Substitutions in a minibinder against a PilT domain protein

Target, a PilT domain protein from the Terrabacteria group: MRLLIDTHAFLWFFSGDPKLSNTARILMEDIKCQKLISIATVWEIAIKQSKNKLTLALPIEDYIQQKVKLEDFELWPISLSHLFVISTLPFHHNDPFDRLLIAQTIVEGVSILSRDLAFDSYNIQRIWN

Starting minibinder, 78 residues: MSRRKFTKEELEELLRELEEALERGPEIGPRIIRARREIIRDVIDPDLKGYLKNDIPFGRFLLRQAIHDVRERLEEMQ

The predicted pose of the binder on its target:
Amino acid sequence: MRLLIDTHAFLWFFSGDPKLSNTARILMEDIKCQKLISIATVWEIAIKQSKNKLTLALPIEDYIQQKVKLEDFELWPISLSHLFVISTLPFHHNDPFDRLLIAQTIVEGVSILSRDLAFDSYNIQRIWN
Amino acid sequence: MSRRKFTKEELEELLRELEEALERGPEIGPRIIRARREIIRDVIDPDLKGYLKNDIPFGRFLLRQAIHDVRERLEEMQ
Repeated sequence: MRLLIDTHAFLWFFSGDPKLSNTARILMEDIKCQKLISIATVWEIAIKQSKNKLTLALPIEDYIQQKVKLEDFELWPISLSHLFVISTLPFHHNDPFDRLLIAQTIVEGVSILSRDLAFDSYNIQRIWN
Repeated sequence: MSRRKFTKEELEELLRELEEALERGPEIGPRIIRARREIIRDVIDPDLKGYLKNDIPFGRFLLRQAIHDVRERLEEMQ
């Protein structure tokens, strides 16, 4: 299974936050699951840190490199095909980071791991429970 | 909590216990973590403290993180 991890699920997993569902935790621990982290998630984390809305255990560069490497996550770039999809994406969701995750999910044909019910307004597969 | 000085022997024992938990499965990890909470709170990645606070079982990957942190601390003591 190929699974795109949203920003909240990524952070909740490493911090041991009970907001992460049992299903999400099982999938993120599953070595048969290909876990994908968008560069958009890293961008969102950097923005929150710069605004003092988020504190990380390490400097952001070290945090991302260590967590991605240790847990066998694949860091995923943004491509032009992702951006082209955004240009025609309906505004059921207004958050630019989430819209980019939706576009990547569509183009790459993956499922998304997210608690956000707004993703269900798009023709994508969301996993949480 | 302030940083208590821990002996090399205490950290070596914790390392052995964590390695054993990784081999046997994640259910043993929470018991070790509760028993050694003072050392773990000072030594491991602050992200892992949420697992202690919320009594969430350590999976295989998070046991590896704790093992890495304890090994790093032991190397700093040499």

The site spans target helices and loops. Binder Tyr51, Asn54 and Ile56 meet the region around target Phe13, Gly16 and Arg25, while binder Asp45 and Asp47 form salt bridges with target Lys67. The binder's fourth helix reaches target Glu29, Ile31 and Gln66. All structures here are predicted, and outcomes come from scoring their interfaces, not from measurement.

1. L48A ranks higher than the starting design and becomes the baseline. In binder helix 3, Leu48 only grazes target Phe14, and Ala48 grazes Phe14 and Ser15. Elsewhere, binder Phe61 trades packing against target Glu29 for Phe13 and Phe14, and binder Asp47 reaches target Leu56. The smaller side chain may let its neighbors settle closer.

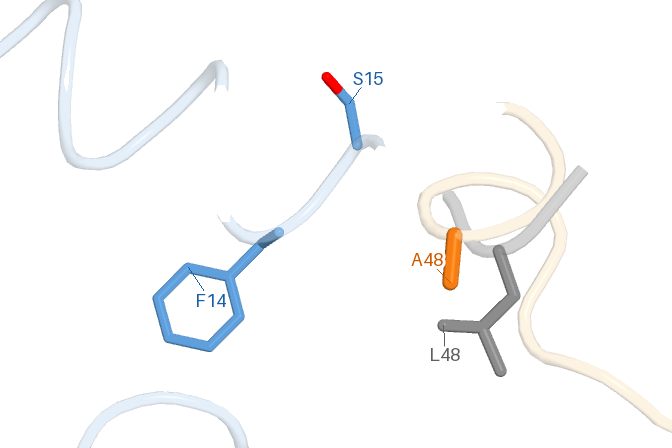
L48A beside target Phe14 and Ser15, with the old side chain gray, the new one orange and target residues blue. In every panel, a dashed line is a polar contact in that particular model; only those that persist from model to model count as bonds in the text.

2. D45E gives a large predicted loss and is dropped. Asp45, in a binder loop, pairs with target Lys67. Glutamate keeps the charge and adds one methylene, yet the complex can no longer be placed reliably. The contacts do not explain why.

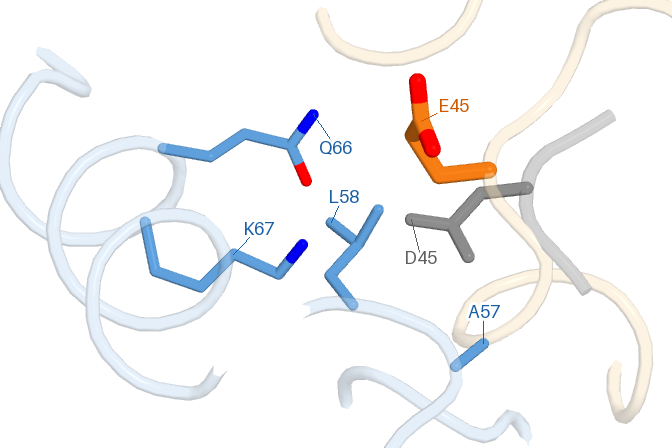
D45E with target Ala57, Leu58, Gln66 and Lys67.

3. N54Q+R64H ranks far lower, so the baseline stays. Binder Asn54 hydrogen-bonds to the target Gly16 backbone and rests against Pro18; binder Arg64 lies on target Leu70 and forms salt bridges with Glu71 and Asp72. The variant has no dependable pose. Glutamine may overshoot, or the shorter, mostly neutral histidine may miss the acids.

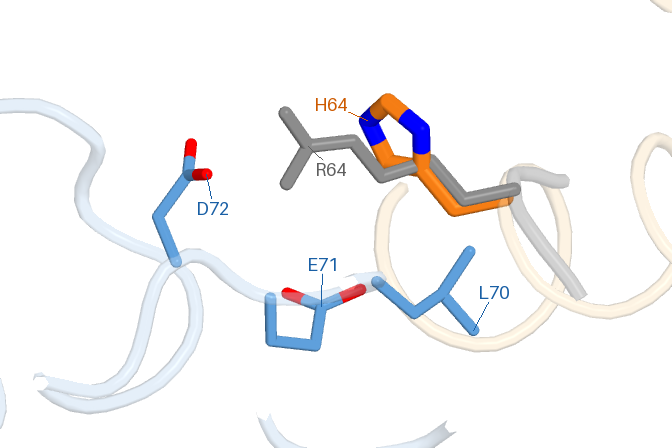
R64H laid onto the earlier pose, near target Leu70, Glu71 and Asp72.

4. Y51L+N54H is expected to reduce affinity sharply and is discarded. Tyr51, in binder helix 3, hydrogen-bonds to target Arg25 and the Phe13 backbone while covering Ser15 and Gly16. Leucine cannot supply those side-chain bonds, but the Asn54 link is also altered, so either substitution could account for the uncertain placement.

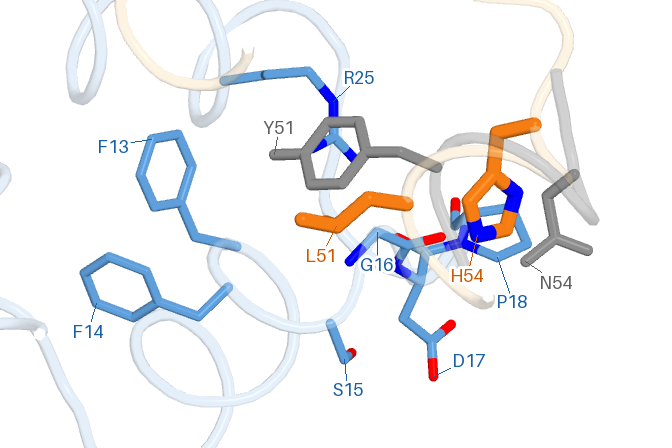
Y51L+N54H overlaid on the earlier pose, with target Phe13 through Pro18 and Arg25.

5. D45E+H68F is superior by the score, and both substitutions carry forward. Binder Glu45 keeps the salt bridge to target Lys67 and adds contact with Leu58. In binder helix 4, Phe68 leans on target Gln66, where His68 made a hydrogen bond. Since D45E alone fares poorly on the same baseline, H68F makes the difference in this pairing, perhaps because broad packing is more forgiving than a directional bond.

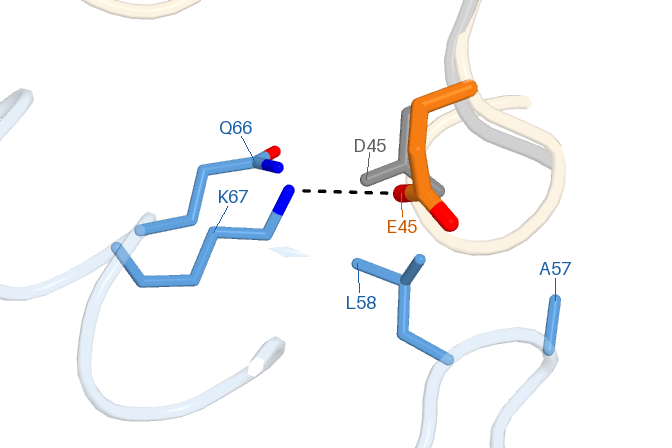
D45E shown against target Ala57, Leu58, Gln66 and Lys67.

6. E45L+P46I is predicted to diminish binding greatly and is not kept. Leucine removes the charge facing target Lys67, while isoleucine replaces a rigid proline that starts binder helix 3 and touches target Ala57. Either could be why no convincing arrangement emerges.

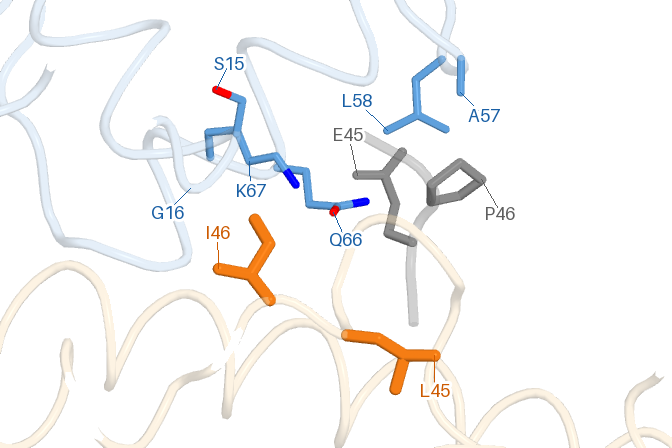
E45L+P46I placed on the earlier pose, near target Ala57, Leu58 and Lys67.

7. N54D+F61T is far inferior by the score, leaving the baseline intact. Phe61, in binder helix 4, nestles against target Phe13, Phe14 and Glu71, a surface threonine is probably too small to cover. Binder Asp54 would also lose the amide that can donate a hydrogen bond to target Gly16. The model settles on no clear complex.

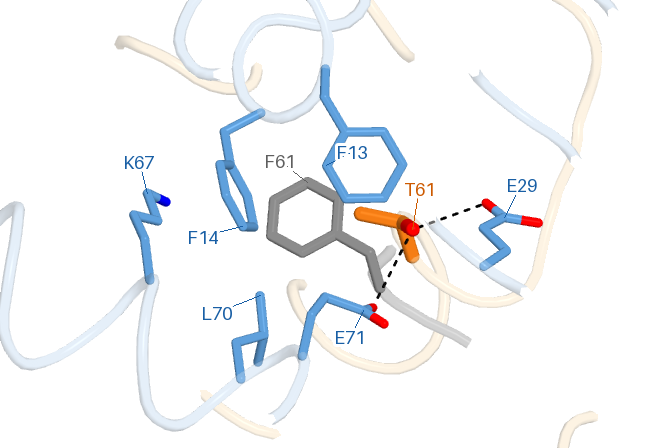
F61T among target Phe13, Phe14, Glu29 and Glu71.

8. F58P brings a predicted gain and joins the baseline. Neither residue at this binder loop position holds a lasting contact with the target, so the interface offers no direct explanation. Proline may stiffen the loop leading into helix 4.

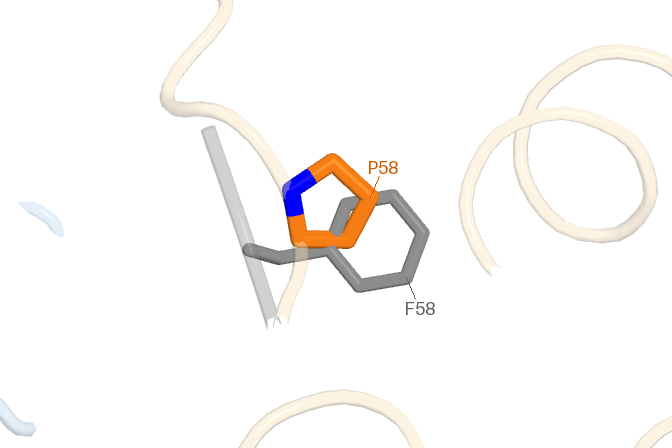
F58P, with no target residue near enough to draw.

9. D47E+R60I ranks much lower and is set aside. Binder Asp47 fits against target Leu56 and Ala57 and hydrogen-bonds to the Ala57 backbone, a fit that may depend on its short reach. Binder Arg60 lies along target Ile31, with its backbone bonded to Glu29. The variant's placement is unreliable, and the two effects cannot be separated.

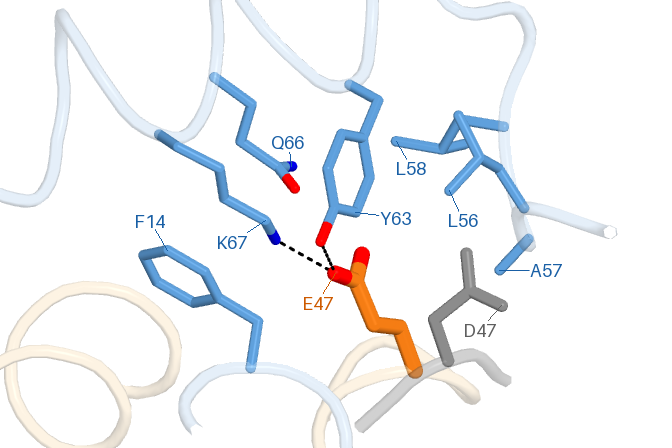
D47E near target Leu56, Ala57, Leu58 and Tyr63.

10. Y51N+F61I produces a large predicted loss and is rejected. It removes both binder rings that engage the target stretch from Phe13 to Gly16, and no trustworthy pose remains. The smaller replacements probably cannot span that surface.

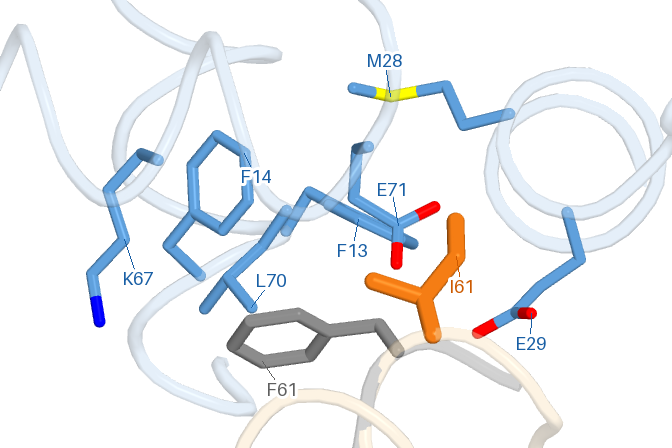
F61I superposed on the earlier pose, with target Phe13, Phe14, Glu29 and Glu71.

11. E45N+A48V ranks about level with the baseline and is not adopted. Binder Asn45 still touches target Leu58 and replaces the Lys67 salt bridge with a hydrogen bond, while binder Val48 only skims the target. Binder Asp47 gains a bond to the target Leu58 backbone, and binder Phe61 reaches target Lys67. In this combination, charge at position 45 appears dispensable.

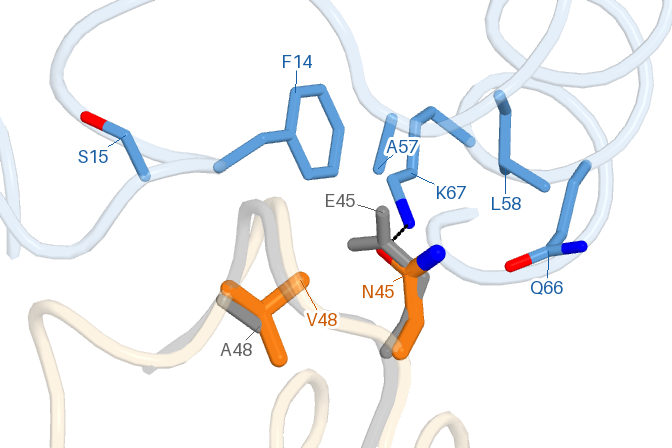
E45N+A48V with target Phe14, Ser15, Leu58 and Lys67.

12. Y51F+G59Q is expected to reduce affinity substantially and goes no further. The binder docks differently: Phe51, lacking the hydroxyl, sits against target Phe14 and Lys67 instead of bonding to Phe13 and Arg25. In the binder loop, the Gln59 backbone bonds to target Glu29, which Gly59 merely brushes. The missing hydroxyl is a plausible cause, though losing a flexible glycine could also matter.

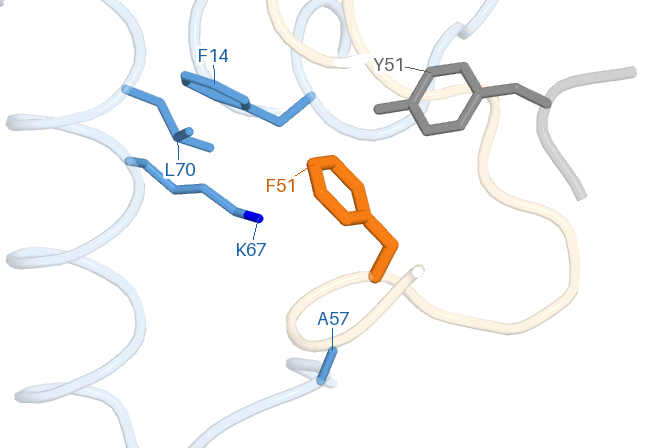
Y51F with the old binder laid onto the new pose, near target Phe14, Ala57, Lys67 and Leu70.

13. G50Y+R64T ranks far below the baseline, which stands. Gly50, in binder helix 3, bonds backbone to backbone with target Ser15; Tyr50 instead presses on Gly16. Binder Thr64 hydrogen-bonds to target Glu71 but gives up Leu70 and Asp72, and the binder Phe61 backbone loses its bond to Glu71. Added bulk at 50 or lost reach at 64 may be responsible.

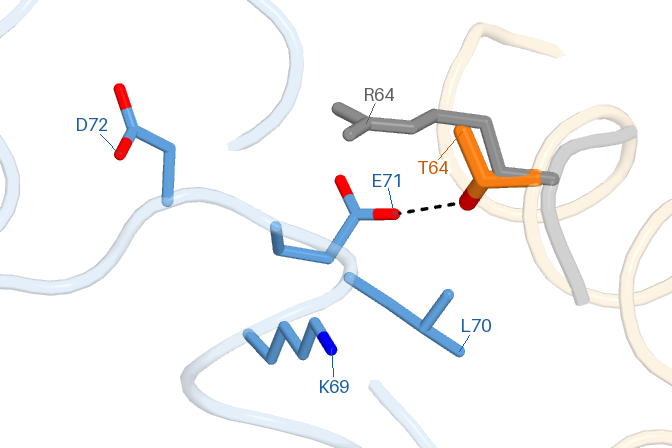
R64T beside target Lys69, Leu70, Glu71 and Asp72.

14. G50L+R64W is markedly inferior by the score and is left behind. No well-defined complex is predicted. Leucine may obstruct the close approach to target Ser15, and rigid tryptophan may fit poorly where arginine meets target Leu70 and Asp72.

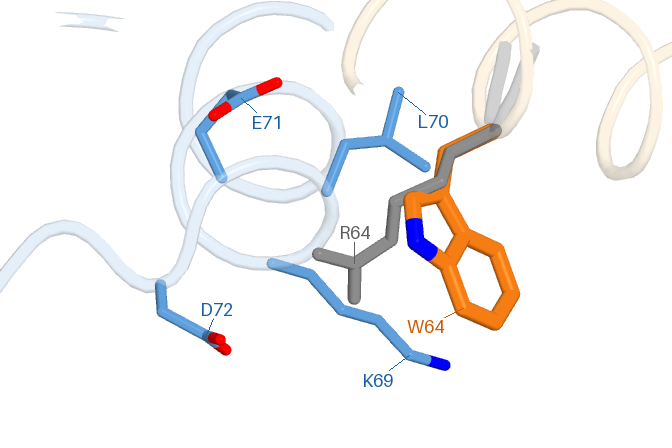
R64W facing target Lys69 through Asp72.

15. R64K leaves predicted binding essentially unchanged, so the baseline retains arginine. Binder Lys64 preserves both the packing on target Leu70 and the bond to its backbone, while the salt bridge moves from Asp72 to Glu71. Either long, flexible cation seems to serve.

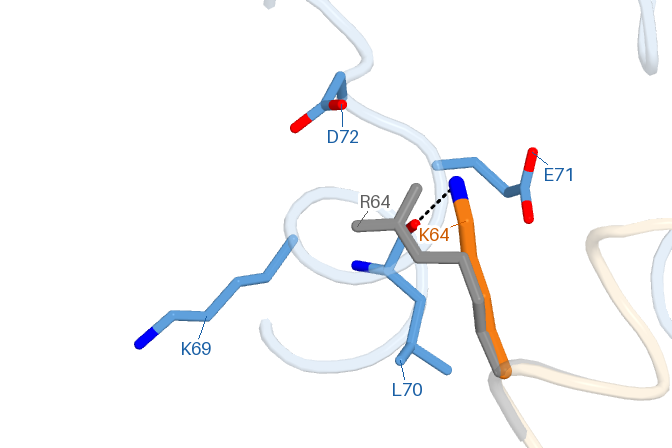
R64K alongside target Leu70, Glu71 and Asp72.

16. F61Y is comparable by the score and is not carried forward. Binder Tyr61 keeps the ring contacts with target Phe13, Phe14 and Glu71 and adds hydrogen bonds to Lys67 and the Phe14 backbone. Its own backbone bond to Glu71 disappears, as does binder Phe68's contact with target Gln66, possibly offsetting the additions.

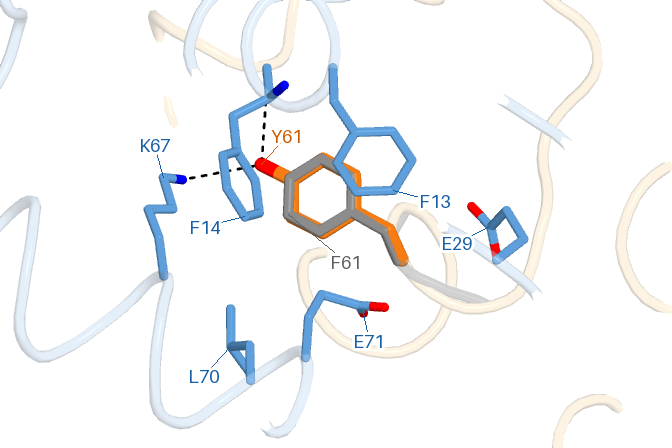
F61Y with target Phe13, Phe14, Lys67 and Glu71.

17. I56T+R64K is predicted to boost binding and becomes the baseline. In the binder loop, Thr56 gives up isoleucine's contact with target Pro18, stays against Gly16 and Arg25, and adds a hydrogen bond to the Gly16 backbone. Binder Lys64 holds target Leu70 without a salt bridge, and binder Asp47 gains a bond to the target Leu58 backbone. R64K alone is neutral, which points to I56T, at least alongside lysine; its hydroxyl probably suits the exposed backbone.

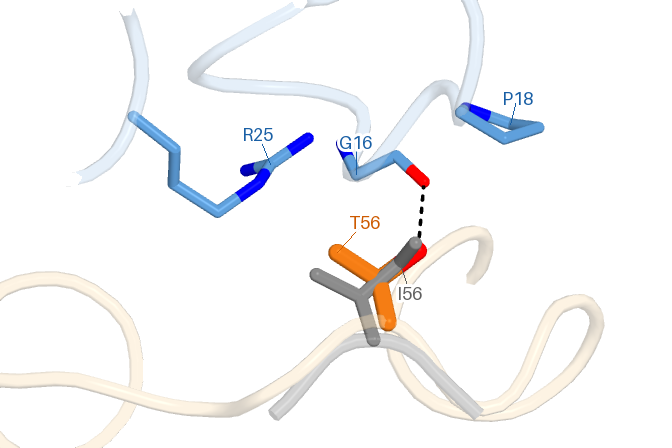
I56T beside target Gly16, Pro18 and Arg25.

The best design overall comes from round 17. It carries D45E+L48A+I56T+F58P+R64K+H68F, ranks far higher than the start and has a confidently predicted interface.

Final sequence: MSRRKFTKEELEELLRELEEALERGPEIGPRIIRARREIIRDVIEPDAKGYLKNDTPPGRFLLKQAIFDVRERLEEMQ

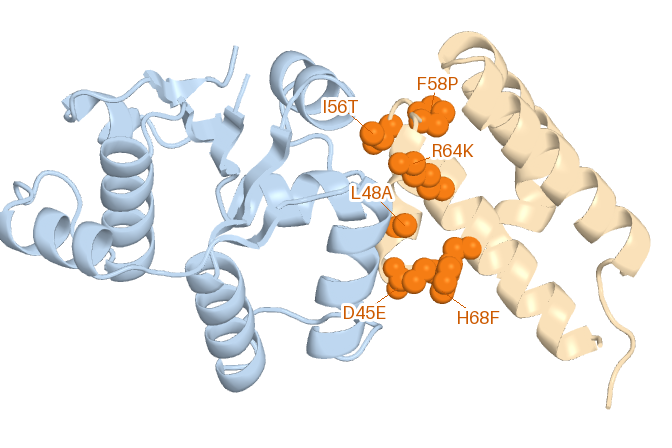
The whole final complex, with the target pale blue, the binder pale orange and side chains that differ from the start as orange spheres.

The predictions favor a binder that combines aromatic packing with hydrogen bonds to the target's backbone. Along target Phe13 to Gly16, that means binder Gly50, Tyr51, Asn54 and Thr56, plus phenylalanine or tyrosine at 61. Binder Pro46 and Asp47 fit the target loop around Ala57, and position 45 suits a polar partner for target Lys67, although glutamate is favored only together with Phe68, which meets target Gln66. In binder helix 4, Arg60 contacts target Glu29 and Ile31, Gln65 bonds to target Gln66 and Lys67, and arginine or lysine at 64 reaches target Leu70. Binder Ala48 and Pro58 help despite little or no direct contact.

The predictions disfavor variants that remove the rings at binder positions 51 or 61, drop the Tyr51 hydroxyl, enlarge Gly50, replace Pro46, Asp47, Asn54 or Arg60, put leucine at 45, or lose the long cation at 64. These cautions all come from paired substitutions, so each position's share of the loss remains an inference.